# A nanobody against Stage V sporulation protein S

The target, Stage V sporulation protein S from Moorella: MDVLKVSASTDPSKLSGAISAVVRGSGEVAVTAMGAQAVFNAVRGIAIARGRALVEGSDFDVKFMFRPLRLDGGDRERSAIKFVVKKVDAAAE

The starting binder, a nanobody (VHH) of 115 residues: QVQLQESGGGLVQPGGSLRLSCAASGSTFSIKYMGWYRQPPGKQREWVATISKDGTAWYADSVKGRFAISRDNAKNTVYLQMNDLKPEDTAVYYCNAELRFRASWGQGTQVTVSS

Predicted complex (target, then binder):
Amino acid sequence: MDVLKVSASTDPSKLSGAISAVVRGSGEVAVTAMGAQAVFNAVRGIAIARGRALVEGSDFDVKFMFRPLRLDGGDRERSAIKFVVKKVDAAAE
Amino acid sequence: QVQLQESGGGLVQPGGSLRLSCAASGSTFSIKYMGWYRQPPGKQREWVATISKDGTAWYADSVKGRFAISRDNAKNTVYLQMNDLKPEDTAVYYCNAELRFRASWGQGTQVTVSS
Repeated sequence: MDVLKVSASTDPSKLSGAISAVVRGSGEVAVTAMGAQAVFNAVRGIAIARGRALVEGSDFDVKFMFRPLRLDGGDRERSAIKFVVKKVDAAAE
Repeated sequence: QVQLQESGGGLVQPGGSLRLSCAASGSTFSIKYMGWYRQPPGKQREWVATISKDGTAWYADSVKGRFAISRDNAKNTVYLQMNDLKPEDTAVYYCNAELRFRASWGQGTQVTVSS
């Protein structure tokens, strides 16, 4: 499964383009974000990409979880949020 | 309407390089993103790389550090530089252009990595 790393400076609109591209290829993508702004950017990117999917007759199944990360060179462990996005058929009405 | 034409595929030995090109024509001002997908023999199509209009690029994990996507907006052309090619990179490579509510696809170009 391909993983898109999101930062506080990530443009959600461009991220949505990458999400749509990966989902078009394999039907699934992981999005990882650490910190409040990065998580907000990830959620916005997924929501925008979902809007495109709905027009095309698809929807997303989105699950999310904590992922522990170690900072390079540090003795601190931080948590990231991992979103798992899967393409599904849009529900009838 | 947008038409896409790929070129640059071929047979190459492991460790070799190829450069794919995809020229877009038609209503190209509507293109937001261009990218490359590949379909290995007997497998599903998979995403390789995507580039935005301003040159921001994303790569599949399997190709990071070996492949580079670039874009010449004046020529409406996207390129895929493929280095350190491996037998696993053997596939038909498709160019894609994302429009507002649909994608346009090329016909594909074969890349074969074999000794």

The site is mostly helical. One stretch of the target runs from K14 past the small residues G17, A18 and A21 to R24 and G25. Another supplies R52, V55 and E56, and residues near the N-terminus form an edge. At the start, the nanobody's CDR1 and CDR2 face the K14 end, framework residues Y37 and W47 cover A21, and CDR3 reaches R24 and V55. Numbering is sequential along each chain and follows no antibody scheme.

None of these binders has been made or assayed, so every structure and binding effect here is a prediction. Each variant is built from, and compared with, the best design so far, called the working design.

## The loops facing K14 and R24

What does S52F, in the binder's CDR2, do? It is predicted to be strongly beneficial, and it gives us a new working design. The serine only grazes the target's K14, while phenylalanine lies against it. Lysine has a long hydrocarbon stem beneath its charge, and covering that stem with a ring plausibly explains part of the gain. Elsewhere, the binder's E98 adds a salt bridge to the target's R52.

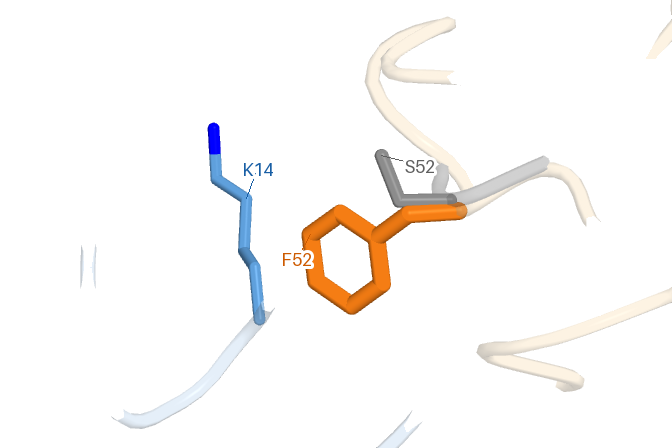
S52F beside the target's K14, with the old side chain in gray, the new one in orange and target residues in blue. These views use one predicted model apiece and draw its polar contacts as dashes; only those that persist from model to model count as bonds in the text.

How does E98Y fare in CDR3? The prediction is strongly deleterious, so glutamate stays. E98 forms salt bridges with the target's R24 and R52, whereas tyrosine merely rests against R24. A neutral ring seems a poor exchange for a negative charge next to these arginines.

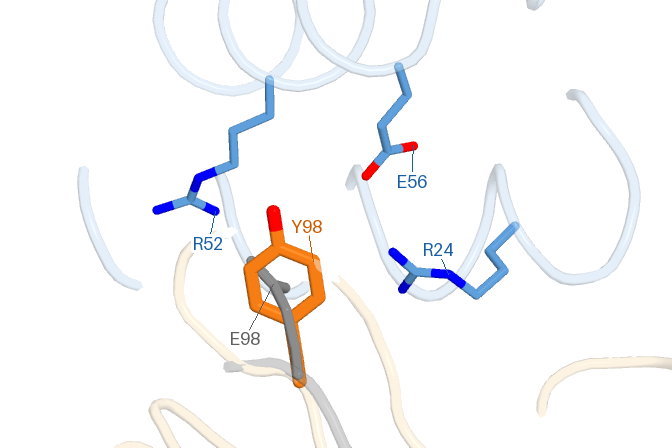
E98Y with the target's R24, R52 and E56.

And T56Y, back in CDR2? This substitution is predicted to be neutral and is not kept. Threonine both touches the target's K14 and hydrogen-bonds to it; tyrosine retains only the touch. Like charges also come close, with the binder's K32 near the target's R52 and the binder's E98 near the target's E56. Whatever the ring adds may be offset by these changes.

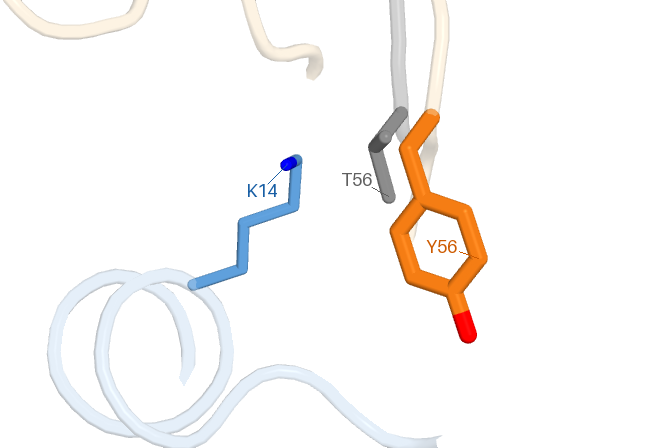
T56Y next to the target's K14.

## CDR2 along the target helix

What happens with W58V in CDR2? It is predicted to be deleterious, and tryptophan remains. In the working design W58 lies across the target's K14 and A18, but valine only brushes A18. The binder's F52 picks up contact with A18, and its E98 again nears the target's E56. Valine is probably too short to cover the patch.

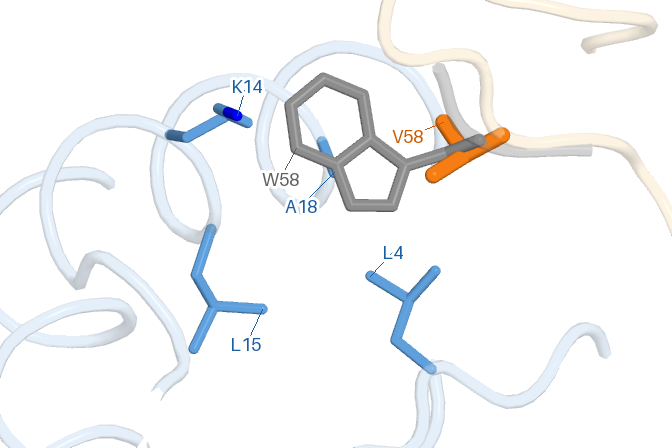
W58V with the target's L4, K14, L15 and A18.

What about T50Y, also in CDR2? This one is predicted to be strongly deleterious and is dropped. Threonine sits against the target's A21, and tyrosine spreads over G17, A18 and A21, so the wider contact does not explain the loss. One possibility is that these small target residues let the nanobody approach closely, leaving little room for a ring at position 50.

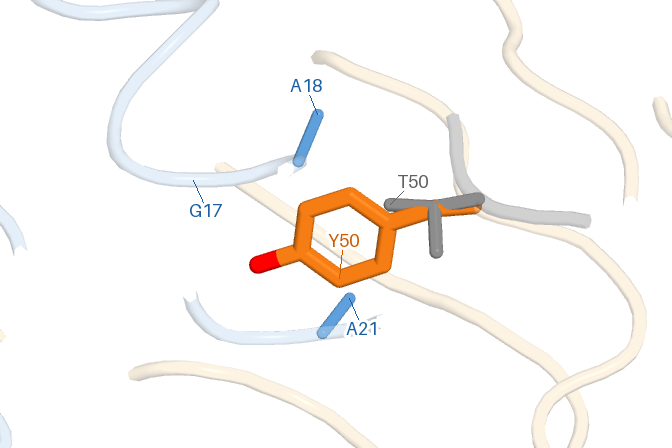
T50Y against the target's G17, A18 and A21.

How does W58M compare with the working design? Its predicted effect is strongly deleterious, and W58 stays. Methionine keeps contact with the target's A18 but trades K14 for L4, while the binder's E98 once more approaches the target's E56. Methionine has more reach than valine, so length alone seems insufficient; a flat, rigid surface may be what matters.

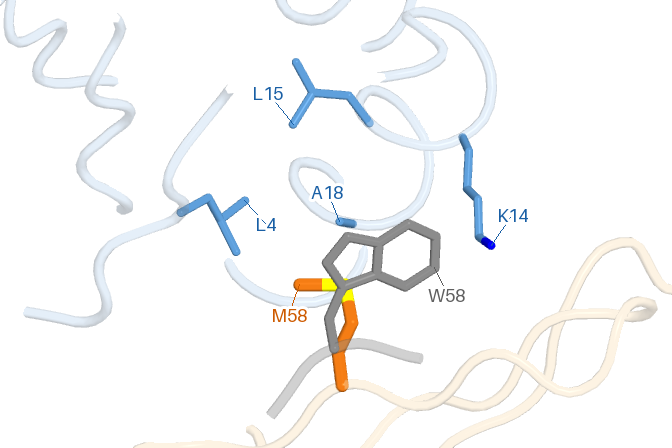
W58M among the target's L4, K14, L15 and A18.

What comes of D54Q, in the CDR2 turn? A strongly deleterious effect is predicted, so aspartate is retained. D54 makes a salt bridge with the target's K14, and glutamine hardly reaches that lysine. The amide is polar but uncharged, which suggests that the charge pairing is what makes this position valuable.

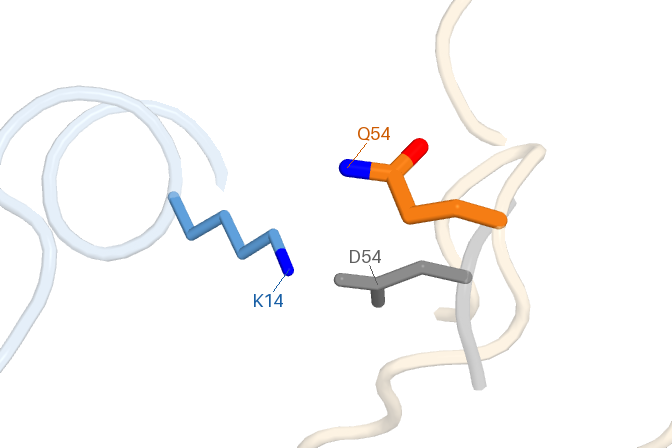
D54Q near the target's K14.

Where does T50E leave the design? It is predicted to be strongly deleterious and is set aside. The variant has no reliable modelled placement on the target, so there are no new contacts to read. Threonine faces the target's A21, and a carboxylate buried against alanine would probably lose its water without finding a partner.

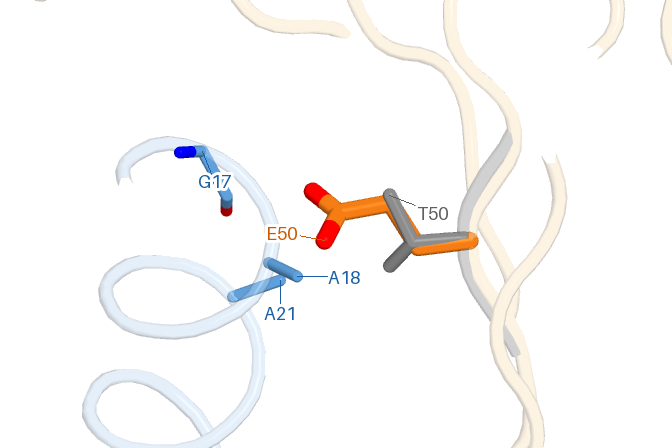
T50E laid onto the earlier design's pose, with the target's G17, A18 and A21.

## Across the CDRs

What do W58Q + E98D + F101W do together? The combination, spanning CDR2 and CDR3, is predicted to be strongly deleterious, and none of it is carried forward. In the working design W58 covers the target's K14 and A18, E98 pairs with R24 and R52, and F101 leans on R52 and V55. The variant yields no trustworthy complex. Losing the ring at 58 would fit the earlier results, but no single substitution can be blamed.

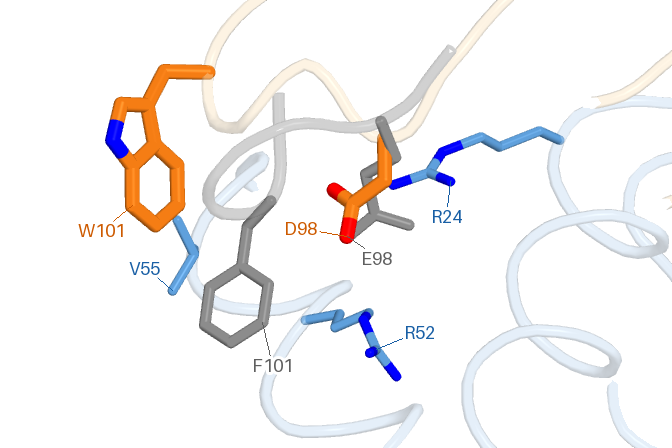
F101W + E98D from this variant, laid onto the earlier design's pose beside the target's R24, R52 and V55.

What is the effect of W58F? It is predicted to be beneficial and joins the working design. Where tryptophan touches the target's K14 and A18, phenylalanine in this model touches only A18, and the binder's N96 gains a hydrogen bond to the target's R24. The local contacts do not account for the improvement. Perhaps the smaller ring preserves the flat surface that valine and methionine lack while letting the interface settle more comfortably.

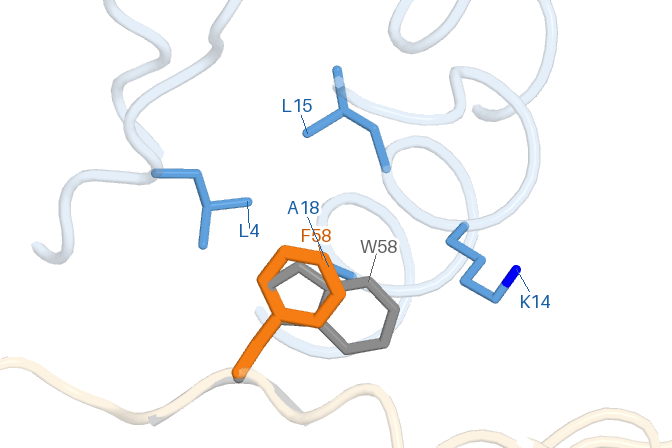
W58F with the target's L4, K14, L15 and A18.

How does Y33F + T50I + E98D, with a substitution in each CDR, perform? The set is predicted to be beneficial, and all three are carried forward. Y33 touches the target's G17 and hydrogen-bonds to its backbone; F33 gives up that bond and covers both G17 and A21. T50 by now only skims A21, whereas I50 fits against A18 and A21. D98 keeps the salt bridges to R24 and R52 with a shorter side chain.

Elsewhere in CDR3, the backbone at L99 and R102 gains hydrogen bonds to the target's R52, and A103 meets R24. The binder's D61 loses its hydrogen bonds to the target's D2 and V3, along with its unfavorable closeness to the charge of D2. A more hydrophobic center and a closer CDR3 could both help, but the credit belongs to the group.

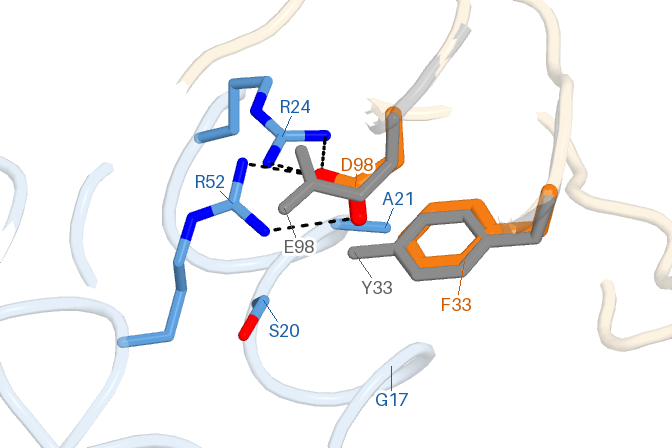
Y33F + E98D from this variant, with the target's G17, S20, A21, R24 and R52.

What follows from F33Y + F52S + F58W, which restores three starting residues? The result is predicted to be strongly deleterious, so the phenylalanines stay. Between them, those rings cover the target's K14, G17, A18 and A21, and without them no dependable binding pose emerges. This agrees with the earlier single substitutions at 52 and 58, though it says nothing separate about 33. I50 and D98 appear unable to sustain the interface with the starting residues around them.

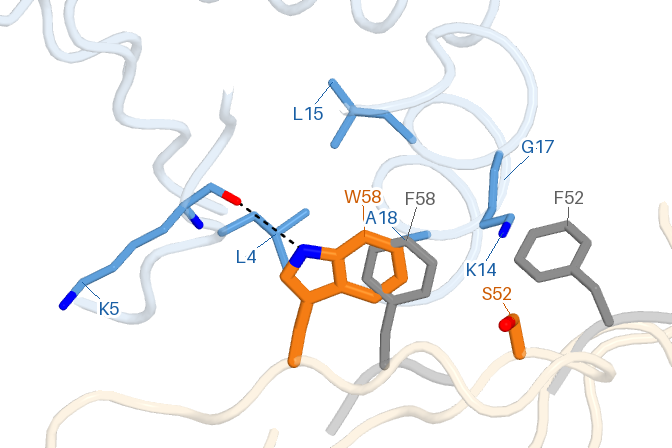
F58W + F52S from this variant, with the target's L4, K5, K14, L15, G17 and A18.

## The rim around K14

What does T56W do in CDR2? It is predicted to be deleterious, and threonine is kept. Both side chains touch the target's K14, but the variant loses the hydrogen bond from the binder's L99 backbone to the target's R52. Taken with the neutral T56Y, this suggests that extra bulk here adds little, and that the largest ring may disturb the fit farther away.

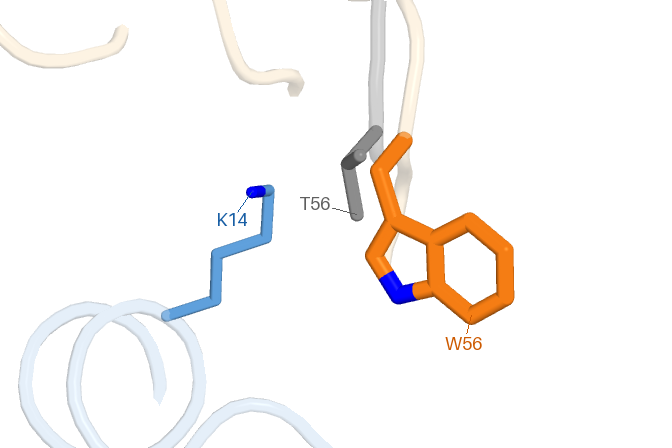
T56W beside the target's K14.

And F52E, a few residues earlier? The prediction is strongly deleterious, which leaves F52 in place. Glutamate still lies against the target's K14 but forms no salt bridge with it. The binder's Y37 also loses its packing against the target's A21, and the R102 backbone loses its bond to R52. With D54 already pairing with the lysine, position 52 seems better used to cover its stem.

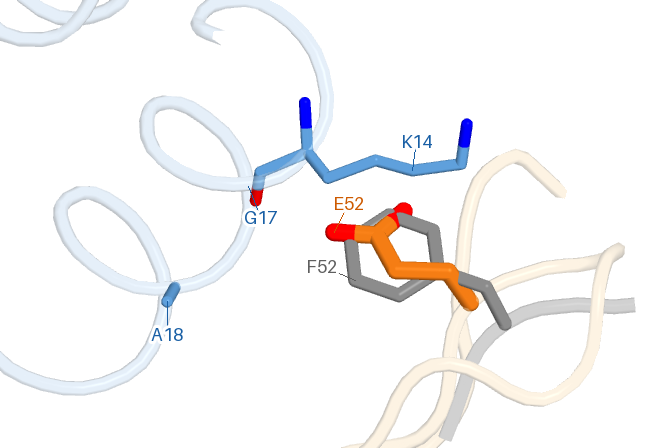
F52E with the target's K14, G17 and A18.

How does F52M fare? It is predicted to be deleterious, though less so than F52E, and is not adopted. Methionine keeps phenylalanine's contact with the target's K14 and adds G17, while the binder's T56 gains a hydrogen bond to K14. These contacts do not explain the setback. Across serine, glutamate, methionine and phenylalanine, the simplest reading is that hydrophobic surface helps and a rigid ring supplies it best.

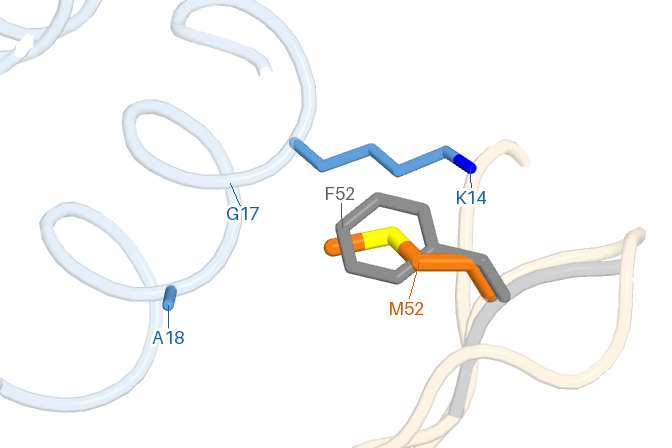
F52M with the target's K14, G17 and A18.

## From the arginines to CDR2

What happens with D98L in CDR3? A strongly deleterious outcome is predicted, and aspartate stays. D98 pairs with the target's R24 and R52, while the leucine variant cannot be placed on the target with confidence. Leucine has roughly the shape of aspartate without the charge, so this result, like E98Y, points to a need for an acid.

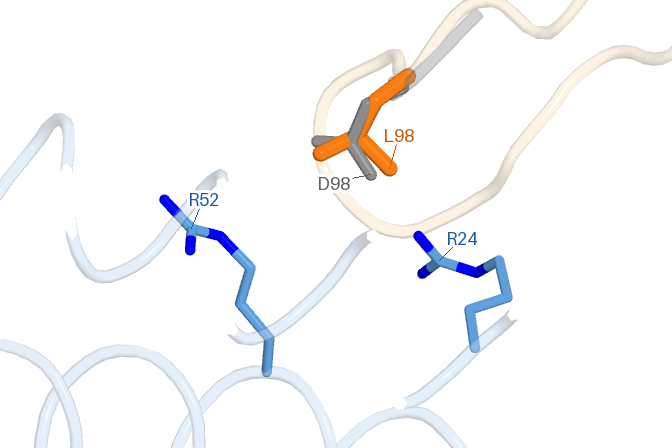
D98L with the target's R24 and R52.

What does I50H + T56D + F58I do to CDR2? Together they are predicted to be strongly deleterious, and the working design is unchanged. H50 keeps the target's A21 but loses A18, and I58 keeps A18 but loses K14. D56 touches K14 as threonine does and adds a salt bridge to it.

Farther off, the binder's Y37 gains a hydrogen bond to the target's R24, and the L99 backbone loses its bond to R52. The binder's D61 regains a backbone bond to the target's D2, bringing their like charges together again. The new polar contacts may not make up for thinner hydrophobic coverage, but the three effects cannot be separated.

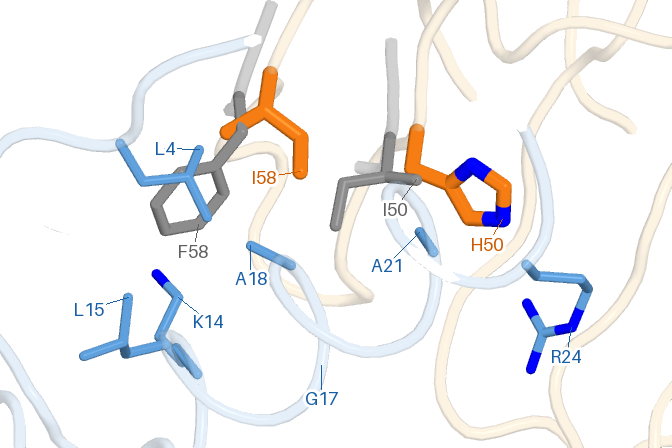
F58I + I50H from this variant, with the target's L4, K14, L15, G17, A18, A21 and R24.

## What this target wants from a binder

The best design overall carries Y33F + T50I + S52F + W58F + E98D. It is predicted to bind far better than the starting nanobody, and its interface is modelled with confidence.

Its sequence: QVQLQESGGGLVQPGGSLRLSCAASGSTFSIKFMGWYRQPPGKQREWVAIIFKDGTAFYADSVKGRFAISRDNAKNTVYLQMNDLKPEDTAVYYCNADLRFRASWGQGTQVTVSS

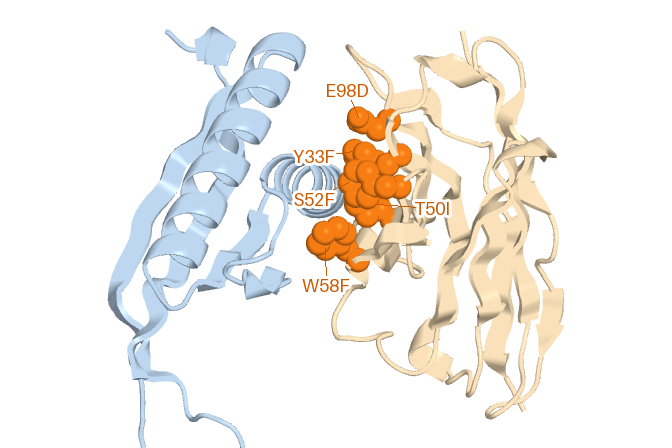
The whole final complex, with the target in pale blue, the binder in pale orange and the side chains that differ from the start as orange spheres.

The predictions favor a close, hydrophobic cover over the target's K14 stem, G17, A18 and A21. Phenylalanine is the preferred residue among those tried at binder positions 52 and 58, each supported by single substitutions. F33 and I50 complete the patch, although their support comes only from combined changes. The framework's Y37, W47 and W105 extend the contact from A21 to R24, but are never varied.

They also favor an acid at each end of that patch: D54 for the target's K14, and aspartate or glutamate at 98 for its R24 and R52. Around the latter, the binder's N96 hydrogen-bonds to R24, the backbone at L99, R100 and R102 bonds to R52, and F101 rests on V55.

The changes to avoid, by these predictions, are removing either acid, putting tyrosine or glutamate at 50, giving up the ring at 52 or 58, and placing tryptophan at 56, where threonine suffices. Extra contacts alone are a poor guide on this surface, which appears to reward side chains of the right size and shape, with charges placed where they can pair.